# Fitting a Minibinder to an Hsp20 Surface

An asparagine sits in a turn between two strands of our target, with two binder helices reaching toward it. The target is an Hsp20/alpha crystallin family protein from an unclassified Haladaptatus, and its partner is a 72-residue minibinder. Every structure and outcome here is a computer prediction, with no laboratory measurement behind it.

Here is the target: MNKSRSDTDLHVARYEYESGWVVAVDLLELAIDTEYVTVDYLEEEAVIGIDTPTLKTEIDLTLPEQEAEHRFNNGVLVIKNVT

And here is the starting binder: NSPAENARLLKEFKRLMAQLKQAKSKKEFQEILRQAVRVAEKIPLSEEDVDLWLFMIDYWDEYKEGPYYFNQ

Backbone model:
Amino acid sequence: MNKSRSDTDLHVARYEYESGWVVAVDLLELAIDTEYVTVDYLEEEAVIGIDTPTLKTEIDLTLPEQEAEHRFNNGVLVIKNVT
Amino acid sequence: NSPAENARLLKEFKRLMAQLKQAKSKKEFQEILRQAVRVAEKIPLSEEDVDLWLFMIDYWDEYKEGPYYFNQ
Repeated sequence: MNKSRSDTDLHVARYEYESGWVVAVDLLELAIDTEYVTVDYLEEEAVIGIDTPTLKTEIDLTLPEQEAEHRFNNGVLVIKNVT
Repeated sequence: NSPAENARLLKEFKRLMAQLKQAKSKKEFQEILRQAVRVAEKIPLSEEDVDLWLFMIDYWDEYKEGPYYFNQ
């Protein structure tokens, strides 16, 4: 099921297929450098930590599976199944 | 969205993917990417289109500047 979902103004796109899944999180409008973003996996959730001098918050995203990997480029955090 | 609206947004998404390849600066690339994110989150993309989407998110860094071969 491919539904976009926002948790506190965050734009999230979700895609699931027979071969895998992708969760794309738009952080570009926050203008946050990579060094301020962390991703931790706990059970079937990704806990996205944003910890800047002026903003400290955590965002929990439910994932289709427990095992996941991520990349963060050009302001977009991509979380996907491990291949 | 209605089927017609999905078709319109998919066409716009594809147009934006082509524009990402033609960007002349990283700033321009990111501006186009921001528009593409807004469109992508509204429509159900096929697996092929998601693969394209993921490829284009990394396109500038992998093909125009490369994180391994250029200074940061």

That asparagine is the target's N74. The site also takes in hydrophobic V22, V76 and V78, aromatic Y15 and Y17, and polar H11, D26, R71 and N73, which the binder meets mainly through helices 2 and 3. We make each variant from the running best, and carry its substitutions forward only if it improves on that design.

## 1. K64G

We begin in binder helix 3, where K64 has no lasting contact with the target. With glycine there, predicted affinity is about the same. G64 finds no partner either. Elsewhere, binder E41 gains a hydrogen bond to the backbone of target V12 and binder D61 loses one to target N74, changes that may offset each other.

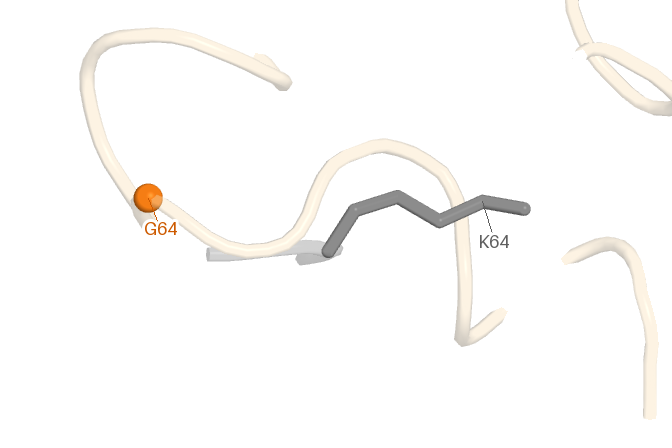
K64G, with the old binder laid onto the new pose, shows the old side chain in gray and the new in orange, while target residues, blue in the close-ups, are too distant to appear. Throughout, dashed lines are the polar contacts of just the one model drawn; some don't hold up in repeat predictions, and the text doesn't count them.

## 2. Q30R

Q30, in helix 2, touches target L28 and hydrogen-bonds to N74. Arginine leaves the modelled interface about as good as before. It keeps only a packing contact with N74, which suggests that the glutamine's hydrogen bond is dispensable.

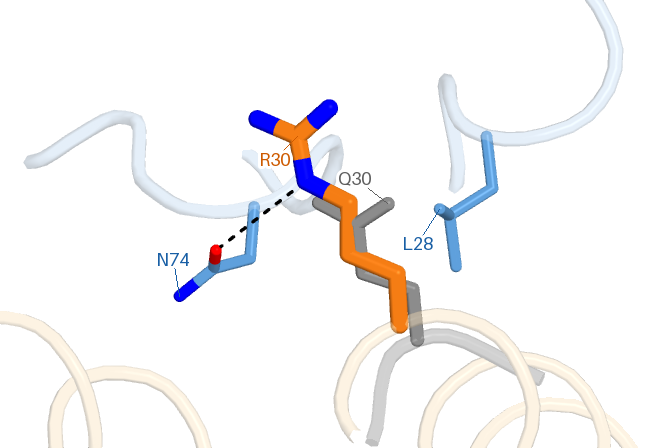
Q30R is shown with target L28 and N74.

## 3. R34Y/L45I/E47Q

Now consider three substitutions together. R34 in helix 2 rests on target L28, loop residue L45 meets target Y15 and Y17, and E47 in helix 3 reaches target Y17 and S19. The combination is expected to reduce affinity sharply. The binder can no longer be placed reliably, so we have no new contacts to read and cannot assign blame.

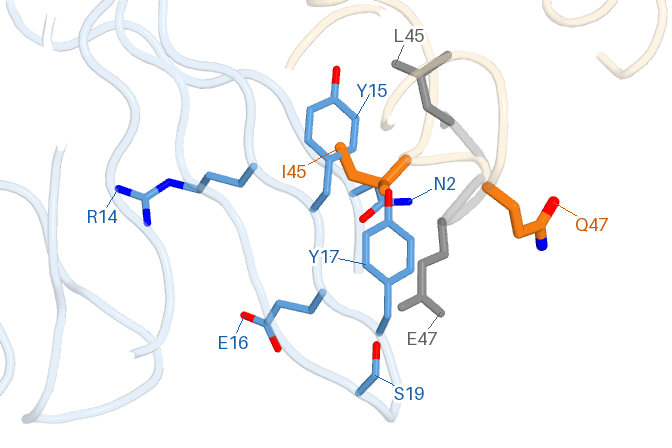
E47Q and L45I, laid onto the earlier pose, appear with target N2, R14, Y15, E16, Y17 and S19.

## 4. Q30L

Back at Q30, beside target L28 and N74, the substitution this time is leucine. The modelled interface improves, and this becomes the running best. L30 lies against N74 without a hydrogen bond, while binder K26 now supplies one and binder F29 eases away. Binder D61 gains a hydrogen bond to target N73, and binder D58 settles against target R71. Since arginine also touches N74, the benefit may come from how the neighbors arrange themselves around leucine.

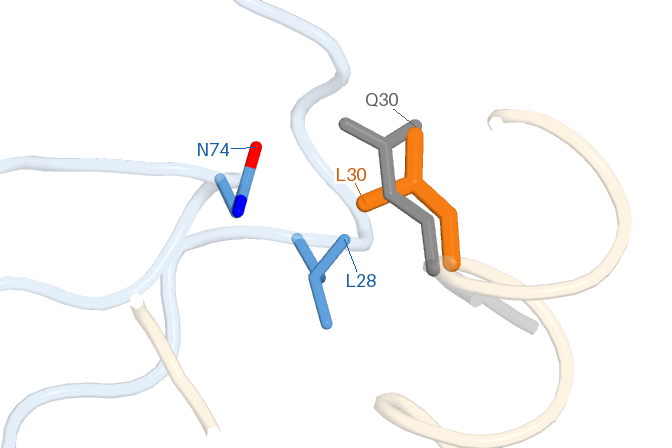
Q30L appears beside target L28 and N74.

## 5. E47V

Binder E47 lies along target Y17 and hydrogen-bonds to S19. Valine here is expected to reduce affinity. It still touches the tyrosine, but its side chain cannot bond to the serine. That loss is a plausible cause, as is valine's poor fit to helices.

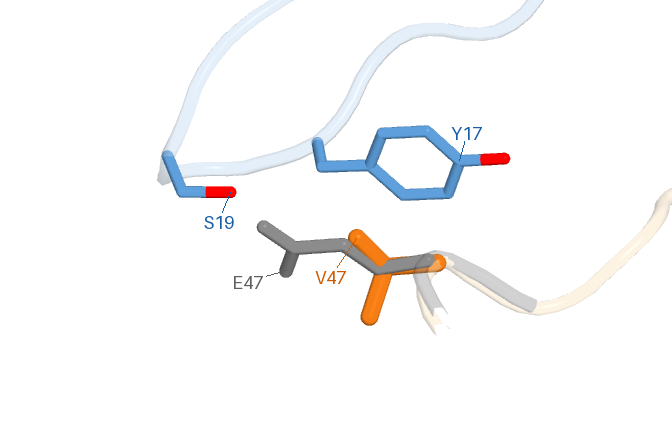
E47V is shown with target Y17 and S19.

## 6. K26M/I57M/D58R

These binder positions surround the asparagine turn. K26 and the backbone of I57 hydrogen-bond to target N74, I57 covers target V76, and D58 engages target R71 and N73. The modelled interface deteriorates severely, leaving no dependable pose. Putting an arginine opposite R71 could cause repulsion, although this variant does not isolate that effect.

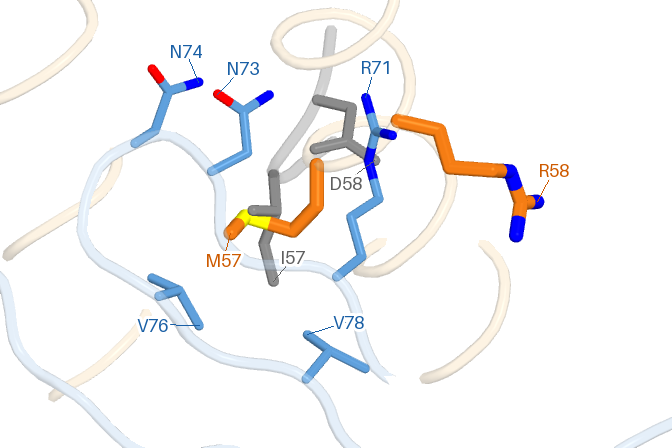
I57M and D58R, laid onto the earlier pose, appear with target R71, N73, N74, V76 and V78.

## 7. V37F

V37, in helix 2, touches only target D26. What happens with a much larger side chain? Phenylalanine is expected to enhance affinity, and it joins L30 in the running best. The ring keeps D26 and reaches target H11, V12, A13, A24, V25 and V76. It probably fills space that valine leaves empty, since small alanines leave room above a sheet. Binder L30 and L33 also gain contact with target L28 and V76, respectively.

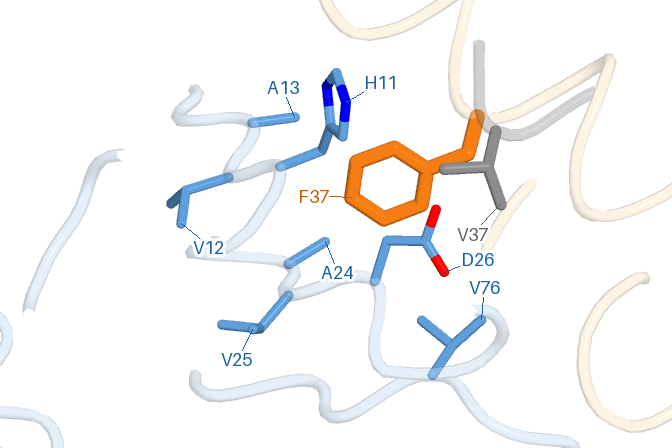
V37F sits among target H11, V12, A13, A24, V25, D26 and V76.

## 8. L54E

In helix 3, L54 covers target V22 and V78. With a charged glutamate in its place, predicted affinity holds roughly steady. E54 gives up V22, keeps V78 and forms a salt bridge with target K80, apparently an even trade. The running best retains leucine.

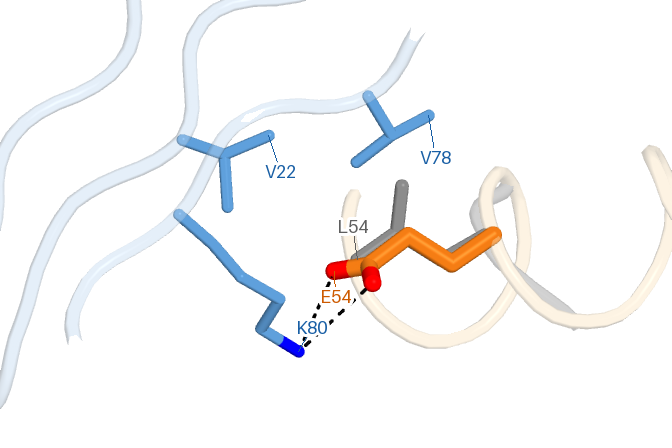
L54E is shown with target V22, V78 and K80.

## 9. D58N

One helical turn along, D58 makes a salt bridge with target R71 and a hydrogen bond to N73. Asparagine makes little difference to expected affinity. Both bonds disappear, as does the one from binder D61 to N73, but binder N58 and I57 now nestle against N73, which may compensate.

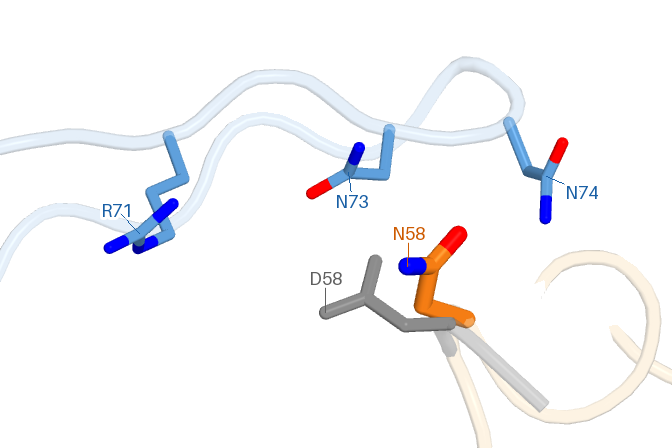
D58N appears with target R71, N73 and N74.

## 10. E47Q

We return to E47 and its target partners, Y17 and S19. Given glutamine, the modelled interface neither improves nor deteriorates appreciably. Both contacts survive. Set beside the valine result, this suggests that reach and hydrogen bonding matter more here than charge.

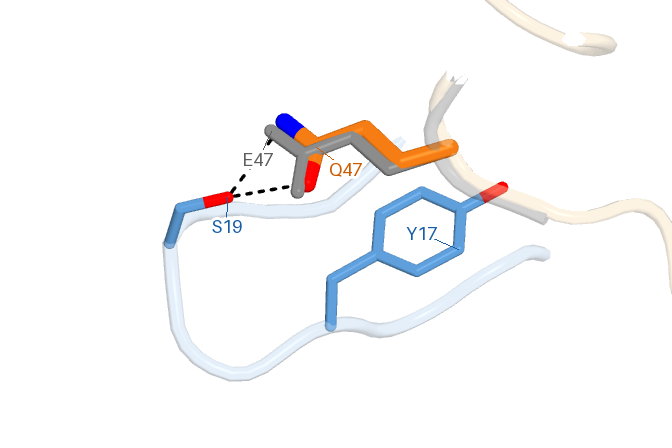
E47Q is drawn beside target Y17 and S19.

## 11. L45M

L45, in the loop between helices 2 and 3, leans on target Y15. Predicted affinity is essentially unchanged with methionine. It meets the same ring, presumably because a flexible hydrophobic side chain of similar size can occupy the same space.

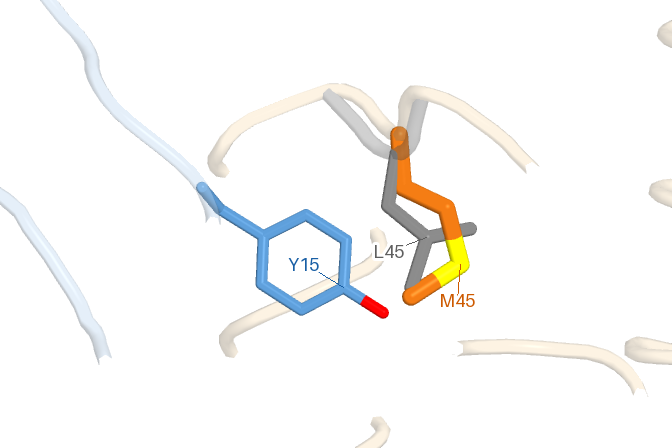
L45M is shown against target Y15.

## 12. K14R/L54E/F70Y

Here L54, over target V22 and V78, again becomes glutamate, alongside substitutions at K14 in helix 1 and F70 in the binder's tail, neither of which steadily touches the target. The modelled interface improves greatly, and all three enter the running best.

E54 again trades V22 for a salt bridge with target K80, while R14 and Y70 have no lasting partners. Binder I57 gains target N73, and binder L30 and L33 lose target L28. Remember that L54E alone makes little difference. The gain belongs to the combination, and the contacts do not explain it.

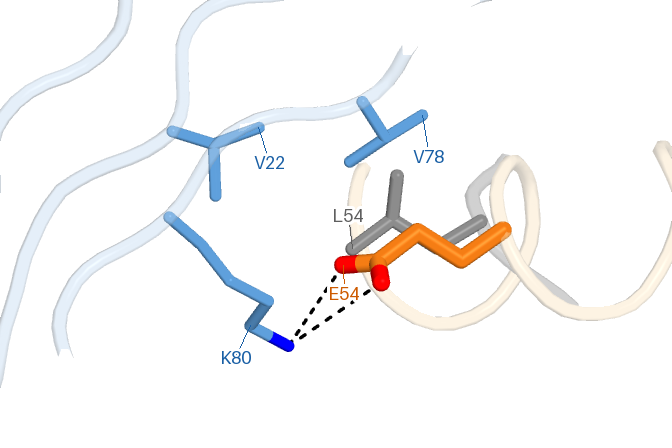
This variant's L54E appears with target V22, V78 and K80.

## 13. L45W

Next, the binder leucine resting on target Y15 becomes tryptophan. This is expected to reduce affinity greatly, and no trustworthy pose emerges. With leucine and methionine both accommodated, the likeliest reading is that the rigid double ring is too bulky.

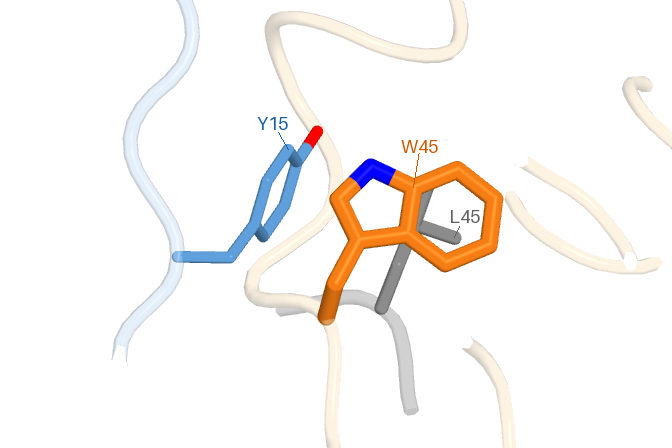
L45W, laid onto the earlier pose, is shown with target Y15.

## 14. D61L

D61, in helix 3, hydrogen-bonds to target N73 and N74. With leucine, the modelled interface deteriorates badly. L61 holds no steady contact, and new salt bridges from binder R38 to target E29 and binder E54 to target R71 do not make up for it. The asparagines seem to favor a polar partner, though the K64G and D58N variants each lose a D61 hydrogen bond without evident cost.

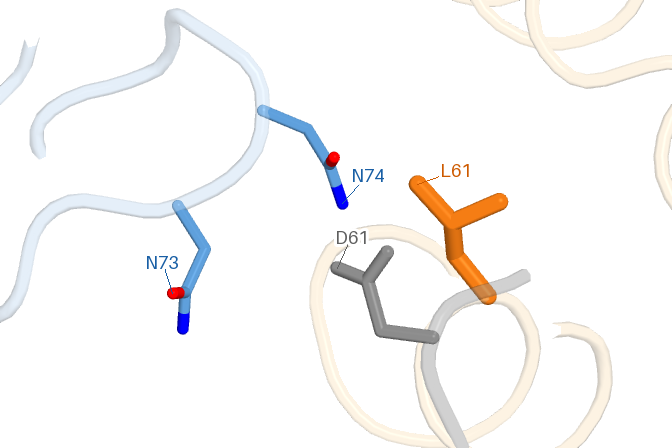
D61L appears beside target N73 and N74.

## 15. D58S

Binder D58, still bonded to target R71 and N73, now becomes serine. The substitution is expected to reduce affinity. S58 merely touches N73, binder D61 loses its bond to that residue, and binder W53 leaves target Y15 and A24. Asparagine gives up the salt bridge harmlessly in an earlier design, so charge alone is an unlikely explanation. Serine may be too small to keep helix 3 seated.

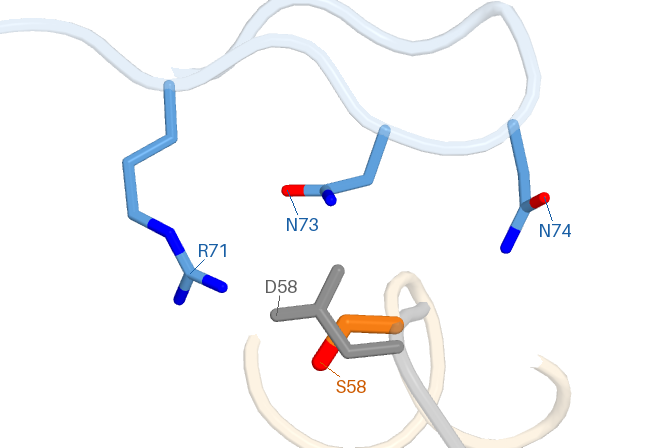
D58S is shown with target R71, N73 and N74.

## 16. R38N/I43V/P44S

R38, in helix 2, lies against target H11 and forms a salt bridge with D26, while binder loop residues I43 and P44 only graze target Y15. Together the substitutions make the modelled interface deteriorate sharply. N38 and S44 have no lasting contacts, V43 still grazes Y15, and packing shifts elsewhere. Losing the arginine's reach and charge may matter, but so may losing the proline's rigidity.

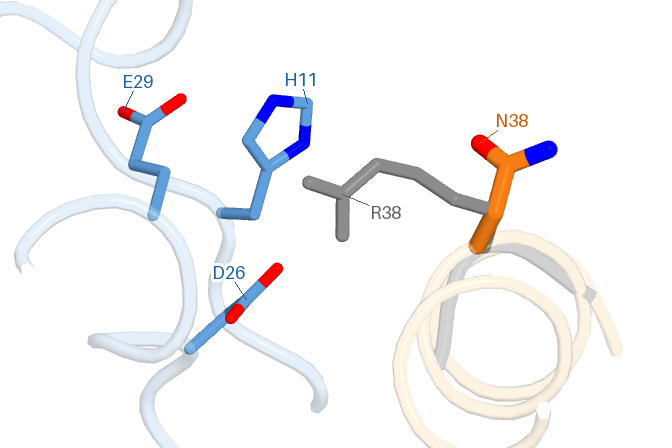
R38N is drawn with target H11, D26 and E29.

## 17. K26R/F29V/E41K

All three positions lie in helix 2. K26 hydrogen-bonds to target N74, F29 brushes it, and E41 touches and hydrogen-bonds to target H11. This set is expected to reduce affinity. R26 and V29 behave much like their predecessors, but K41 turns to the backbone of target L10, and binder R38 loses target H11 and D26. A new positive charge near R38 could be disturbing it, though E41K is not tested alone.

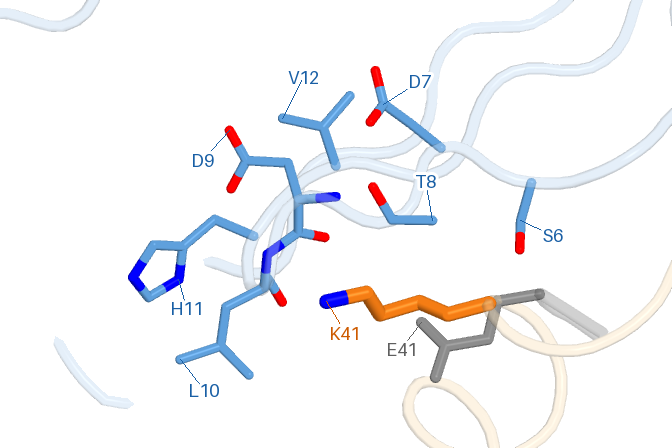
E41K appears with target S6, D7, T8, D9, L10, H11 and V12.

## 18. E41T/I43V/V50P

Binder E41 engages target H11, I43 skims target Y15, and V50 in helix 3 sits against target Y15 and V22. With all three replaced, the modelled interface deteriorates drastically, and the binder has no reliable placement. Proline may disrupt the helix, but we cannot separate that from the other substitutions.

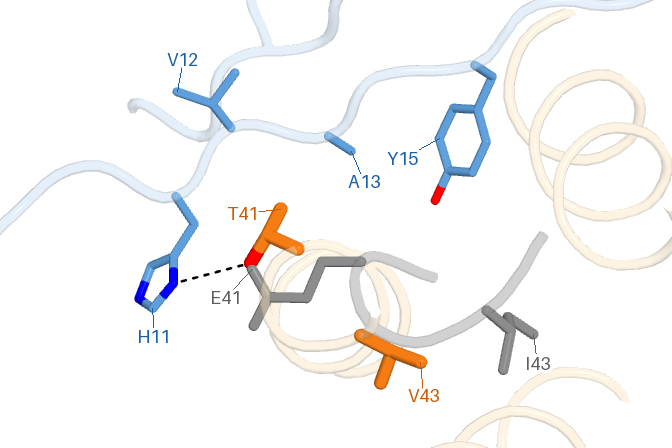
E41T and I43V, laid onto the earlier pose, appear with target H11, V12, A13 and Y15.

## What this target wants

The best design overall carries K14R/Q30L/V37F/L54E/F70Y. Its interface is confidently predicted, and the substitutions together are expected to enhance affinity greatly over the start.

Here is its sequence: NSPAENARLLKEFRRLMAQLKQAKSKKEFLEILRQAFRVAEKIPLSEEDVDLWEFMIDYWDEYKEGPYYYNQ

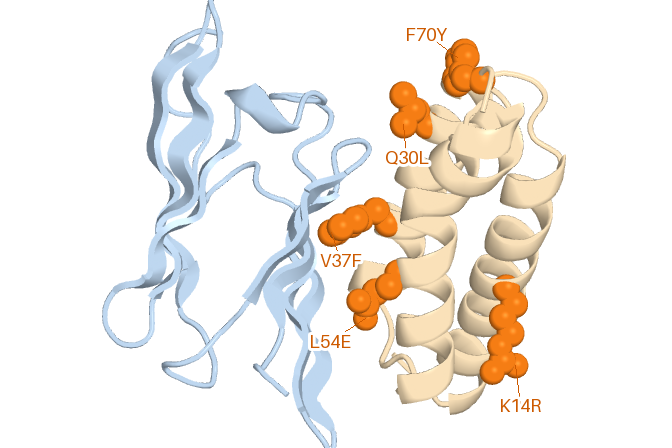
The whole complex shows the target in pale blue, the binder in pale orange and side chains that differ from the start as orange spheres.

So what should you take away? On binder helix 2, the predictions favor phenylalanine at 37, spread over the target sheet around A13 and A24, and leucine at 30, beside target N74. They also support keeping binder R38 and E41 near target H11, though that evidence comes only from combined substitutions.

Facing the target's tyrosines, they favor a medium-sized hydrophobic residue at binder position 45 and a long hydrogen-bonding side chain, glutamate or glutamine, at 47. Along helix 3, V50, W53 and I57 provide packing, and position 54 accepts leucine or glutamate, with glutamate faring best alongside binder R14 and Y70. At the target's asparagine turn, the preference is for aspartate at binder position 61 and aspartate or asparagine at 58.

The predictions argue against tryptophan at 45, valine at 47, serine at 58 and leucine at 61. More tentatively, they discourage charge reversals at 41 and 58 and proline within helix 3. What they favor is a binder that fills the space over the sheet while keeping polar partners for its edges.